Refining a minibinder against a Streptomyces TIGR02391 family protein

The target, a TIGR02391 family protein from Streptomyces (possibly one domain of it): MAAARTVNRRLQQKLGRHDIGETDLCMQAFDMKDPAAGKPRLRFDGDRNTPTWRARQEGAKYLAAGAFLALRNVAAHEDEVTWTEQEALEHLATLSVLARRIEQCAVERAT

The starting binder, 76 residues long: SELEEKVERVREVLRNVKEELKESGRKVSEFSPEEIAEVVEKYTPDNPELQDVLEDVIFNMPDSNLYKSLMAILSS

Backbone model:
């Protein structure tokens, strides 16, 4: 198994998806469409017909996409760039928040 | 904001880890990954997500810029 970032590993393991990861996977996971075969979804608790619930779903989707773009840049350029202390703290904090959001969700699978 | 609060939480945790490692009189480079993780666990008892992220960096990403930045923070 490649050395995966903790958040991507949590995402892939929770969904049982190892064919894609990071940005592509989180965009599918938090998508509002119903699950399909091989396309399980992450869902927060609550009334899905409310604006508040929809904002939570969309907010998590954007947070995840942004976090993985930042994480991908680290992986792509790691040998060439040293982060400032503030940048490192922000990255760690973002990863921690995203991991919590993924943990809070239930997995919804096609029946 | 939630992210700003989390950044300050991470800063606080790493400050505490740094100070405890510094009290030993040893350089950060002299600690094993396991020793550093034990101190991290001490200061993240109610934050398992942050604990897991930090330990993943320490154990699984030793060649990364994130690891190098983390060690630099702990050495400062």
């Amino acid at each position: 198994m490649a050395a995966a970032r903790t958040v991507n590993r949590r995402l892939q393991q929770k969904l049982g998806r190892h064919d894609i990861g990071e940005t592509d996977l989180c965009m599918q996971a938090f998508d509002m469409k119903d699950p399909a075969a091989g396309k399980p979804r992450l869902r927060f608790d609550g009334d899905r017909n409310t604006p508040t619930w929809r904002a939570r779903q969309e907010g998590a989707k954007y947070l995840a996409a942004g976090a993985f773009l930042a994480l991908r840049n680290v992986a792509a350029h790691e040998d060439e760039v040293t982060w400032t202390e503030q940048e490192a703290l922000e990255h760690l904090a973002t990863l921690s928040v995203l991991a919590r959001r993924i943990e809070q969700c239930a997995v919804e699978r096609a029946t | 904001s939630e992210l700003e609060e989390k950044v300050e939480r991470v800063r606080e945790v790493l400050r505490n880890v740094k100070e405890e490692l510094k009290e030993s009189g040893r350089k950060v480079s002299e600690f094993s990954p396991e020793e550093i993780a034990e101190v991290v666990e001490k200061y993240t008892p109610d934050n398992p997500e942050l604990q897991d992220v930090l330990e993943d960096v320490i154990f699984n990403m030793p060649d990364s810029n994130l690891y190098k930045s983390l060690m630099a923070i702990l050495s400062s």

The site was mostly helical. Target A88, L89, L92, A93, L95 and V97 formed a nonpolar strip, with R100 and R101 at one end, E85 and a loop carrying V81 and W83 at the other, and an arginine-rich N-terminal helix alongside. The binder met it with helices 1, 3 and 4. All structures and binding effects described here were computed, and none was measured in a lab. Each step made swaps in the best design so far, which I call the template.

Step 1, D63→Q/L66→S/I73→V, gave a poorer predicted binder. In helix 4, L66 had rested on target W83, A88 and L92, and I73 on target E85, while loop residue D63 only grazed the target. The variant could not be placed reliably. Trading leucine for a small polar serine on a greasy patch was a plausible cause, though the swaps were not separated.

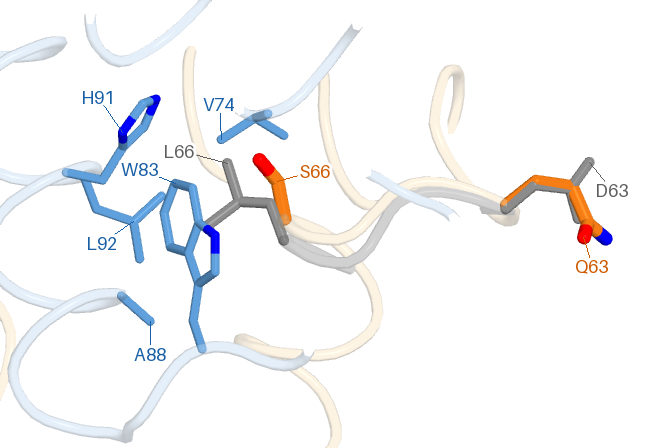
L66→S and D63→Q laid onto the template's pose near target W83, A88 and L92, with old side chains gray, new ones orange and target residues blue. Dashes in these pictures mark polar contacts in a single prediction; the description keeps to bonds found in a majority of the models.

With E2→D/L66→M, step 2 was about as good a predicted binder as the template, which stayed. Methionine kept target W83 and L92 and exchanged A88 for H91, as might suit a flexible nonpolar chain. In helix 1, the shorter D2 lost the salt bridges to target R100 and R101, while binder D52 gained one to target R5. Gains and losses may have cancelled.

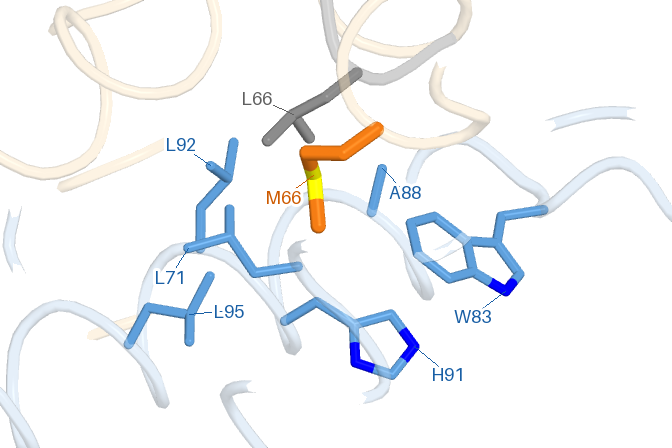
L66→M beside target W83, A88, H91 and L92.

Step 3 tried V7→F/N65→Y and produced a poorer predicted binder. V7 in helix 1 had sat against target L89 and E90, and N65 in helix 4 had hydrogen-bonded to the backbone of target E78 and V81. Either new ring may have been too bulky, but the modelled complex was too uncertain to tell.

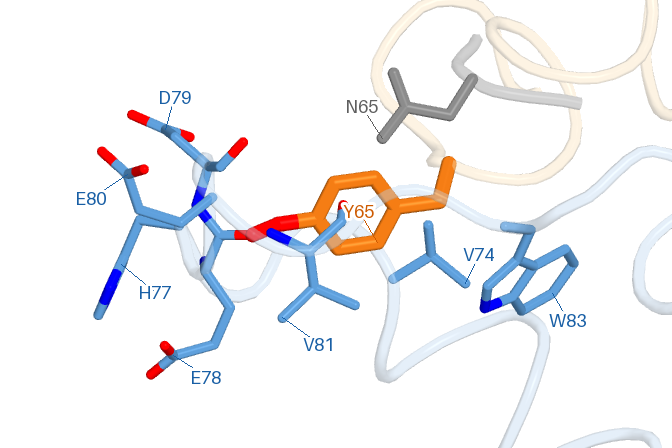
N65→Y near target E78, V81 and W83.

E2→K/L3→F/L14→K, all in helix 1, made step 4 a poorer predicted binder too, with no dependable placement. Lysine replaced the acid that had paired with target R100 and R101, a large ring replaced the leucine on target A93, and a charge replaced L14 at the fringe of target L89 and L92. Any of these could have hurt.

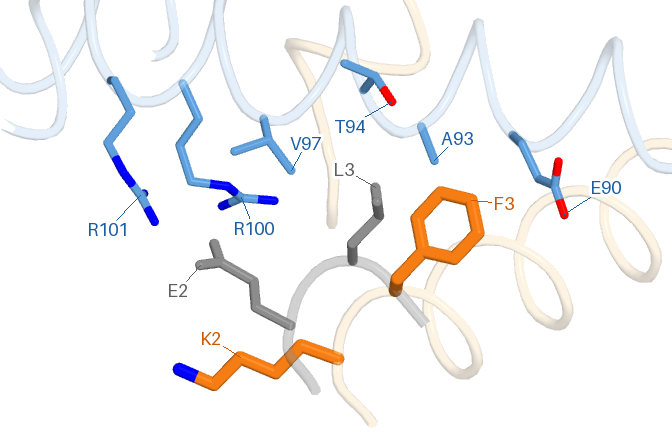
L3→F and E2→K near target A93, R100 and R101.

A poorer predicted binder also came from step 5, E2→K/V57→A. K2 held no lasting contact, and A57 in helix 3 gave up valine's faint touch on target L92. Binder L3 and K6 both left target A93, and L66 left target A88. Repulsion between lysine and the arginines may have loosened helix 1, although V57→A could have contributed.

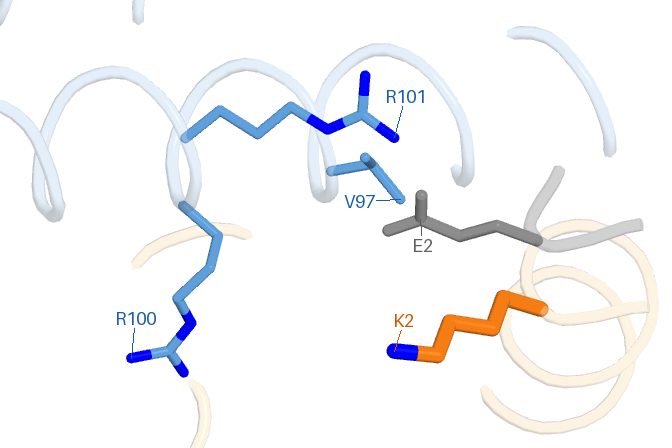
E2→K with target V97, R100 and R101.

Step 6 combined V10→I/V57→L/L66→S, and the result was a poorer predicted binder. V10 in helix 1 had lain on target L89, L92 and A93, with V57 at the edge of L92. Both swaps there kept nonpolar character, whereas serine again removed the leucine covering target W83. As in step 1, no trustworthy arrangement emerged, which made the shared L66→S a suspect without isolating it.

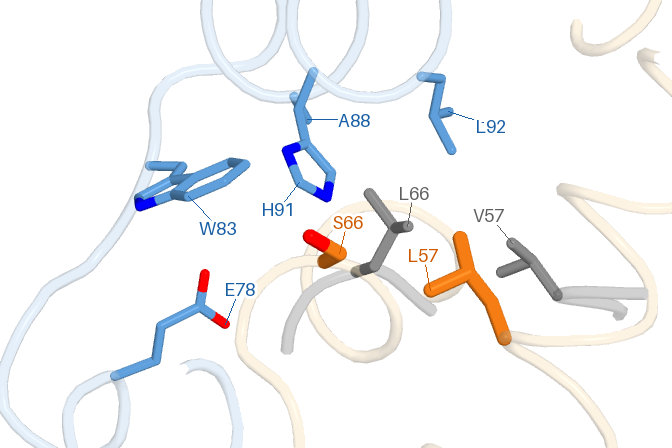
L66→S and V57→L near target W83, A88 and L92.

Step 7, K6→E/N65→L, was a far better predicted binder and became the template. K6 in helix 1 had touched target A93 and V97 while holding a positive charge close to R100. Glutamate kept those contacts, formed a salt bridge with R100 and hydrogen-bonded to target S96. L65 gave up asparagine's hydrogen bonds but nestled against target V74, V81, T82 and W83, with a backbone-to-backbone bond to V74. Turning repulsion into attraction and covering nonpolar surface probably both helped, though their shares were unknown.

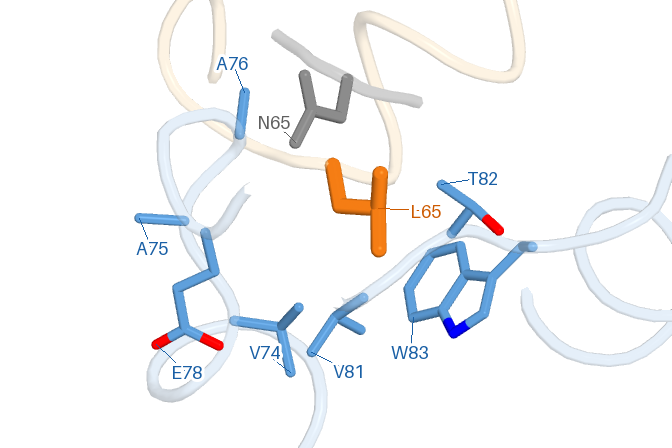
N65→L among target V74, V81, T82 and W83.

Step 8 made D52→L/L65→R and was neither a better nor a poorer predicted binder, so it was not kept. In helix 3, L52 lost the salt bridge to target R10 but lay against target R5, V7 and R10, and binder E55 picked up a bridge to R5. R65 still touched target V74 and W83, perhaps because arginine's long stem can partly stand in for leucine.

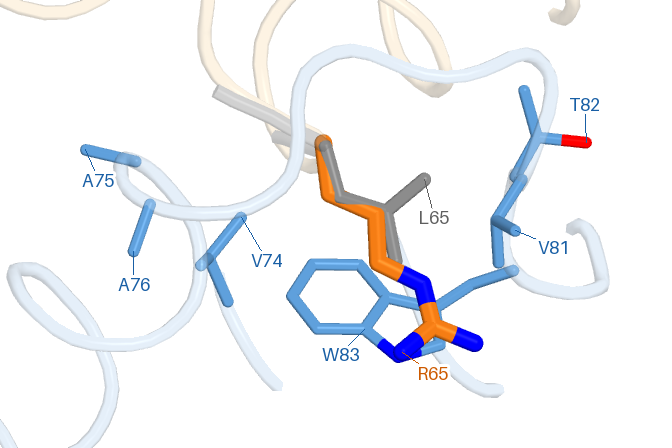
L65→R beside target V74, V81 and W83.

L14→E/N47→S/V57→H left step 9 a far poorer predicted binder, with no credible docked structure. The old residues had scarcely reached the target: L14 near its L89 and L92, loop residue N47 near its S96, and V57 near its L92. Such faint contacts did not explain the drop. Polar groups may have disturbed the binder's own core or the rim of the nonpolar strip.

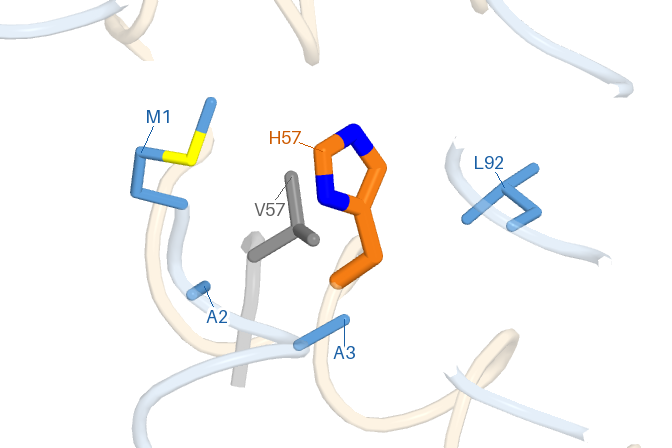
V57→H near target A2, A3 and L92.

In step 10, L3→Q/V10→I/L66→F yielded a better predicted binder, and all three swaps were carried forward. Q3 traded contact with target A93 for hydrogen bonds to target T94 and the backbone of E90. I10 touched the same three residues as valine had. F66 kept target W83 and L92 and added L71, H91 and L95, suggesting that the ring filled this pocket more fully, though no swap was tested alone.

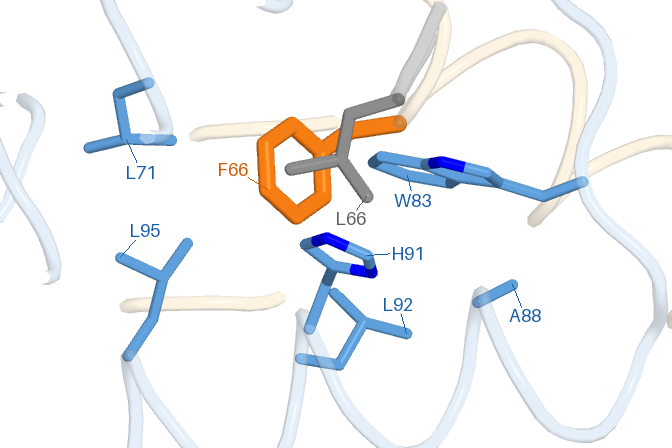
L66→F among target L71, W83, H91, L92 and L95.

Step 11 introduced E2→R/E6→R/L54→I and was a far poorer predicted binder. Both glutamates' salt bridges vanished. R2 found no stable partner, and R6 touched only target V97 while sitting near the like-charged R101. In helix 3, I54 lost leucine's contact with target L92. The charge reversals were the likeliest cause, consistent with steps 4, 5 and 7.

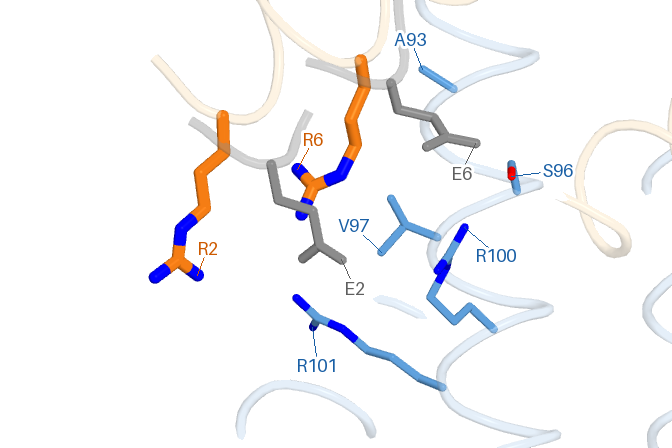
E6→R and E2→R near target V97, R100 and R101.

Q3→L/E49→S/L65→R, step 12, turned out a poorer predicted binder. L3 rested on target A93 and T94 without glutamine's hydrogen bonds. In helix 3, S49 kept target A99 and R100, bonded to the R100 backbone and no longer placed an acid beside target E103. R65 bonded to the backbone of target V74, H77 and E80, while binder F66 slipped off target L71. With gains and losses mixed, and L65→R tolerated in step 8, the contacts singled out no cause.

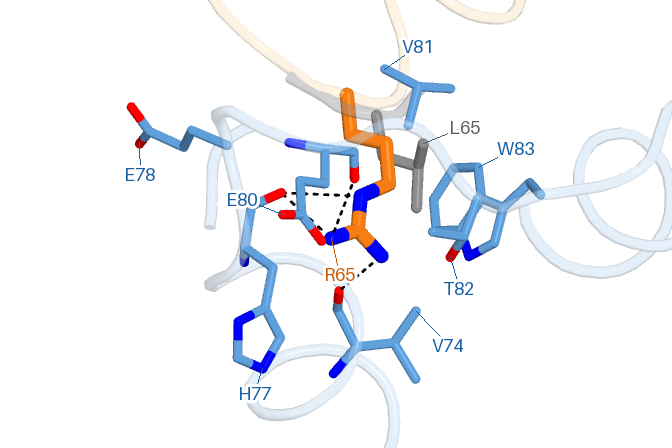
L65→R with target V74, H77, E80, V81 and W83.

Step 13 swapped E2→M/L50→H, for another poorer predicted binder. Methionine touched target R101 but had no charge to replace glutamate's two salt bridges. L50 in helix 3 had only brushed target S96. H50 lay on target R100, and its neighbor E49 lost contact with target A99 and R100, so histidine may have displaced it.

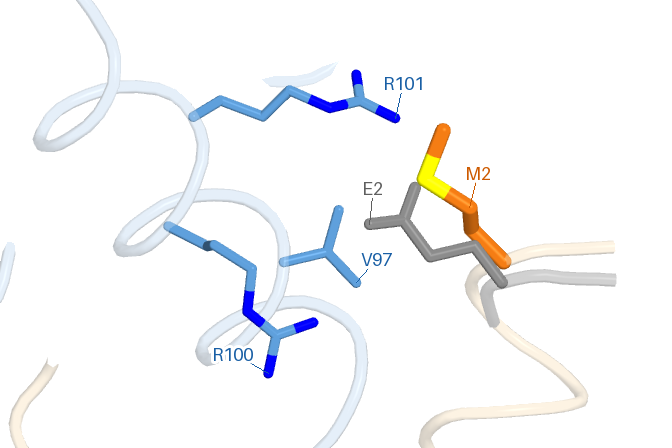
E2→M near target V97, R100 and R101.

The outcome of step 14, Q3→E/E6→Q/S64→F, was a far poorer predicted binder whose position on the target was unresolved. E3 put an acid where glutamine had bonded to the backbone of target E90, itself acidic. Q6 removed the charge that had paired with target R100, and F64 put a large ring in a loop that had hardly met target E78. Each was a plausible liability.

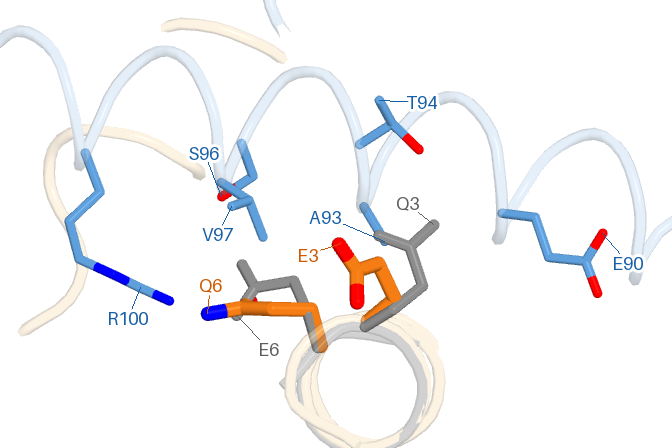
E6→Q and Q3→E near target E90, T94, S96 and R100.

Step 15, R9→E/E49→D/M61→Q, gave a better predicted binder and became the new template. Binder R9 in helix 1 had sat close to target R100, and E9 removed that like-charge pairing without making a lasting contact. The shorter D49 no longer crowded target E103 and formed salt bridges with target R10 and R100. Loop residue M61 had skimmed target T6, whereas Q61 lay on target A2 and bonded to its backbone. Binder N47 and L50 gained hydrogen bonds to target R100 and S96 respectively, though Q3 lost its bond to target E90. Better charge matching probably contributed.

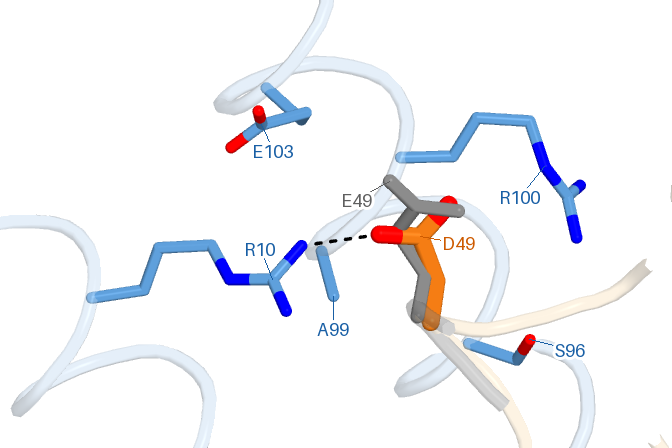
E49→D with target R10, A99, R100 and E103.

With E2→D/E6→D/I73→L, step 16 was a far poorer predicted binder. D2 only grazed target R101. D6 kept the salt bridge to target R100 but lost A93, S96 and V97, and the new hydrogen bonds from binder N47 and L50 disappeared. L73 touched target E85 just as isoleucine had. Since E2→D had been tolerated in step 2, the shortening at position 6, or at both together, seemed the likelier cause.

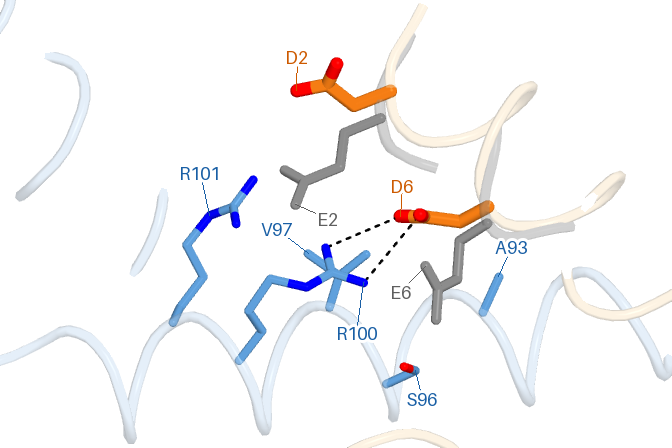
E6→D and E2→D near target S96, V97, R100 and R101.

The best design was the one from step 15, a far better predicted binder than the start, with a confidently modelled interface. It carried L3→Q/K6→E/R9→E/V10→I/E49→D/M61→Q/N65→L/L66→F.

Its sequence: SEQEEEVEEIREVLRNVKEELKESGRKVSEFSPEEIAEVVEKYTPDNPDLQDVLEDVIFNQPDSLFYKSLMAILSS

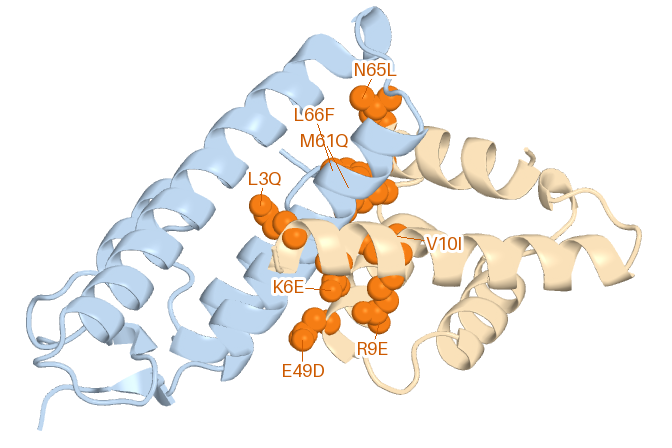
The whole final complex, with the target pale blue, the binder pale orange and side chains that differ from the start as orange spheres.

For this target, the predictions favored acids facing the arginines. Glutamate suited binder positions 2 and 6, where it reached target R100 and R101 and also lay along V97. Aspartate at 49 bridged target R10 and R100, while binder D52 and D56 served target R5, R9 and R10. At the opposite end, binder R11 paired with target E85.

Between the charges, the predictions favored nonpolar side chains at binder 7, 10, 53 and 54 over target L89, L92, A93 and L95, phenylalanine at 66 in the pocket by target W83, and leucine at 65 against the adjoining loop. Glutamine fitted the edge positions 3 and 61. The swaps to avoid, all inferred from combinations, were positive charges at 2 or 6, a shorter or neutral side chain at 6, serine at 66, and polar residues at 14 and 57.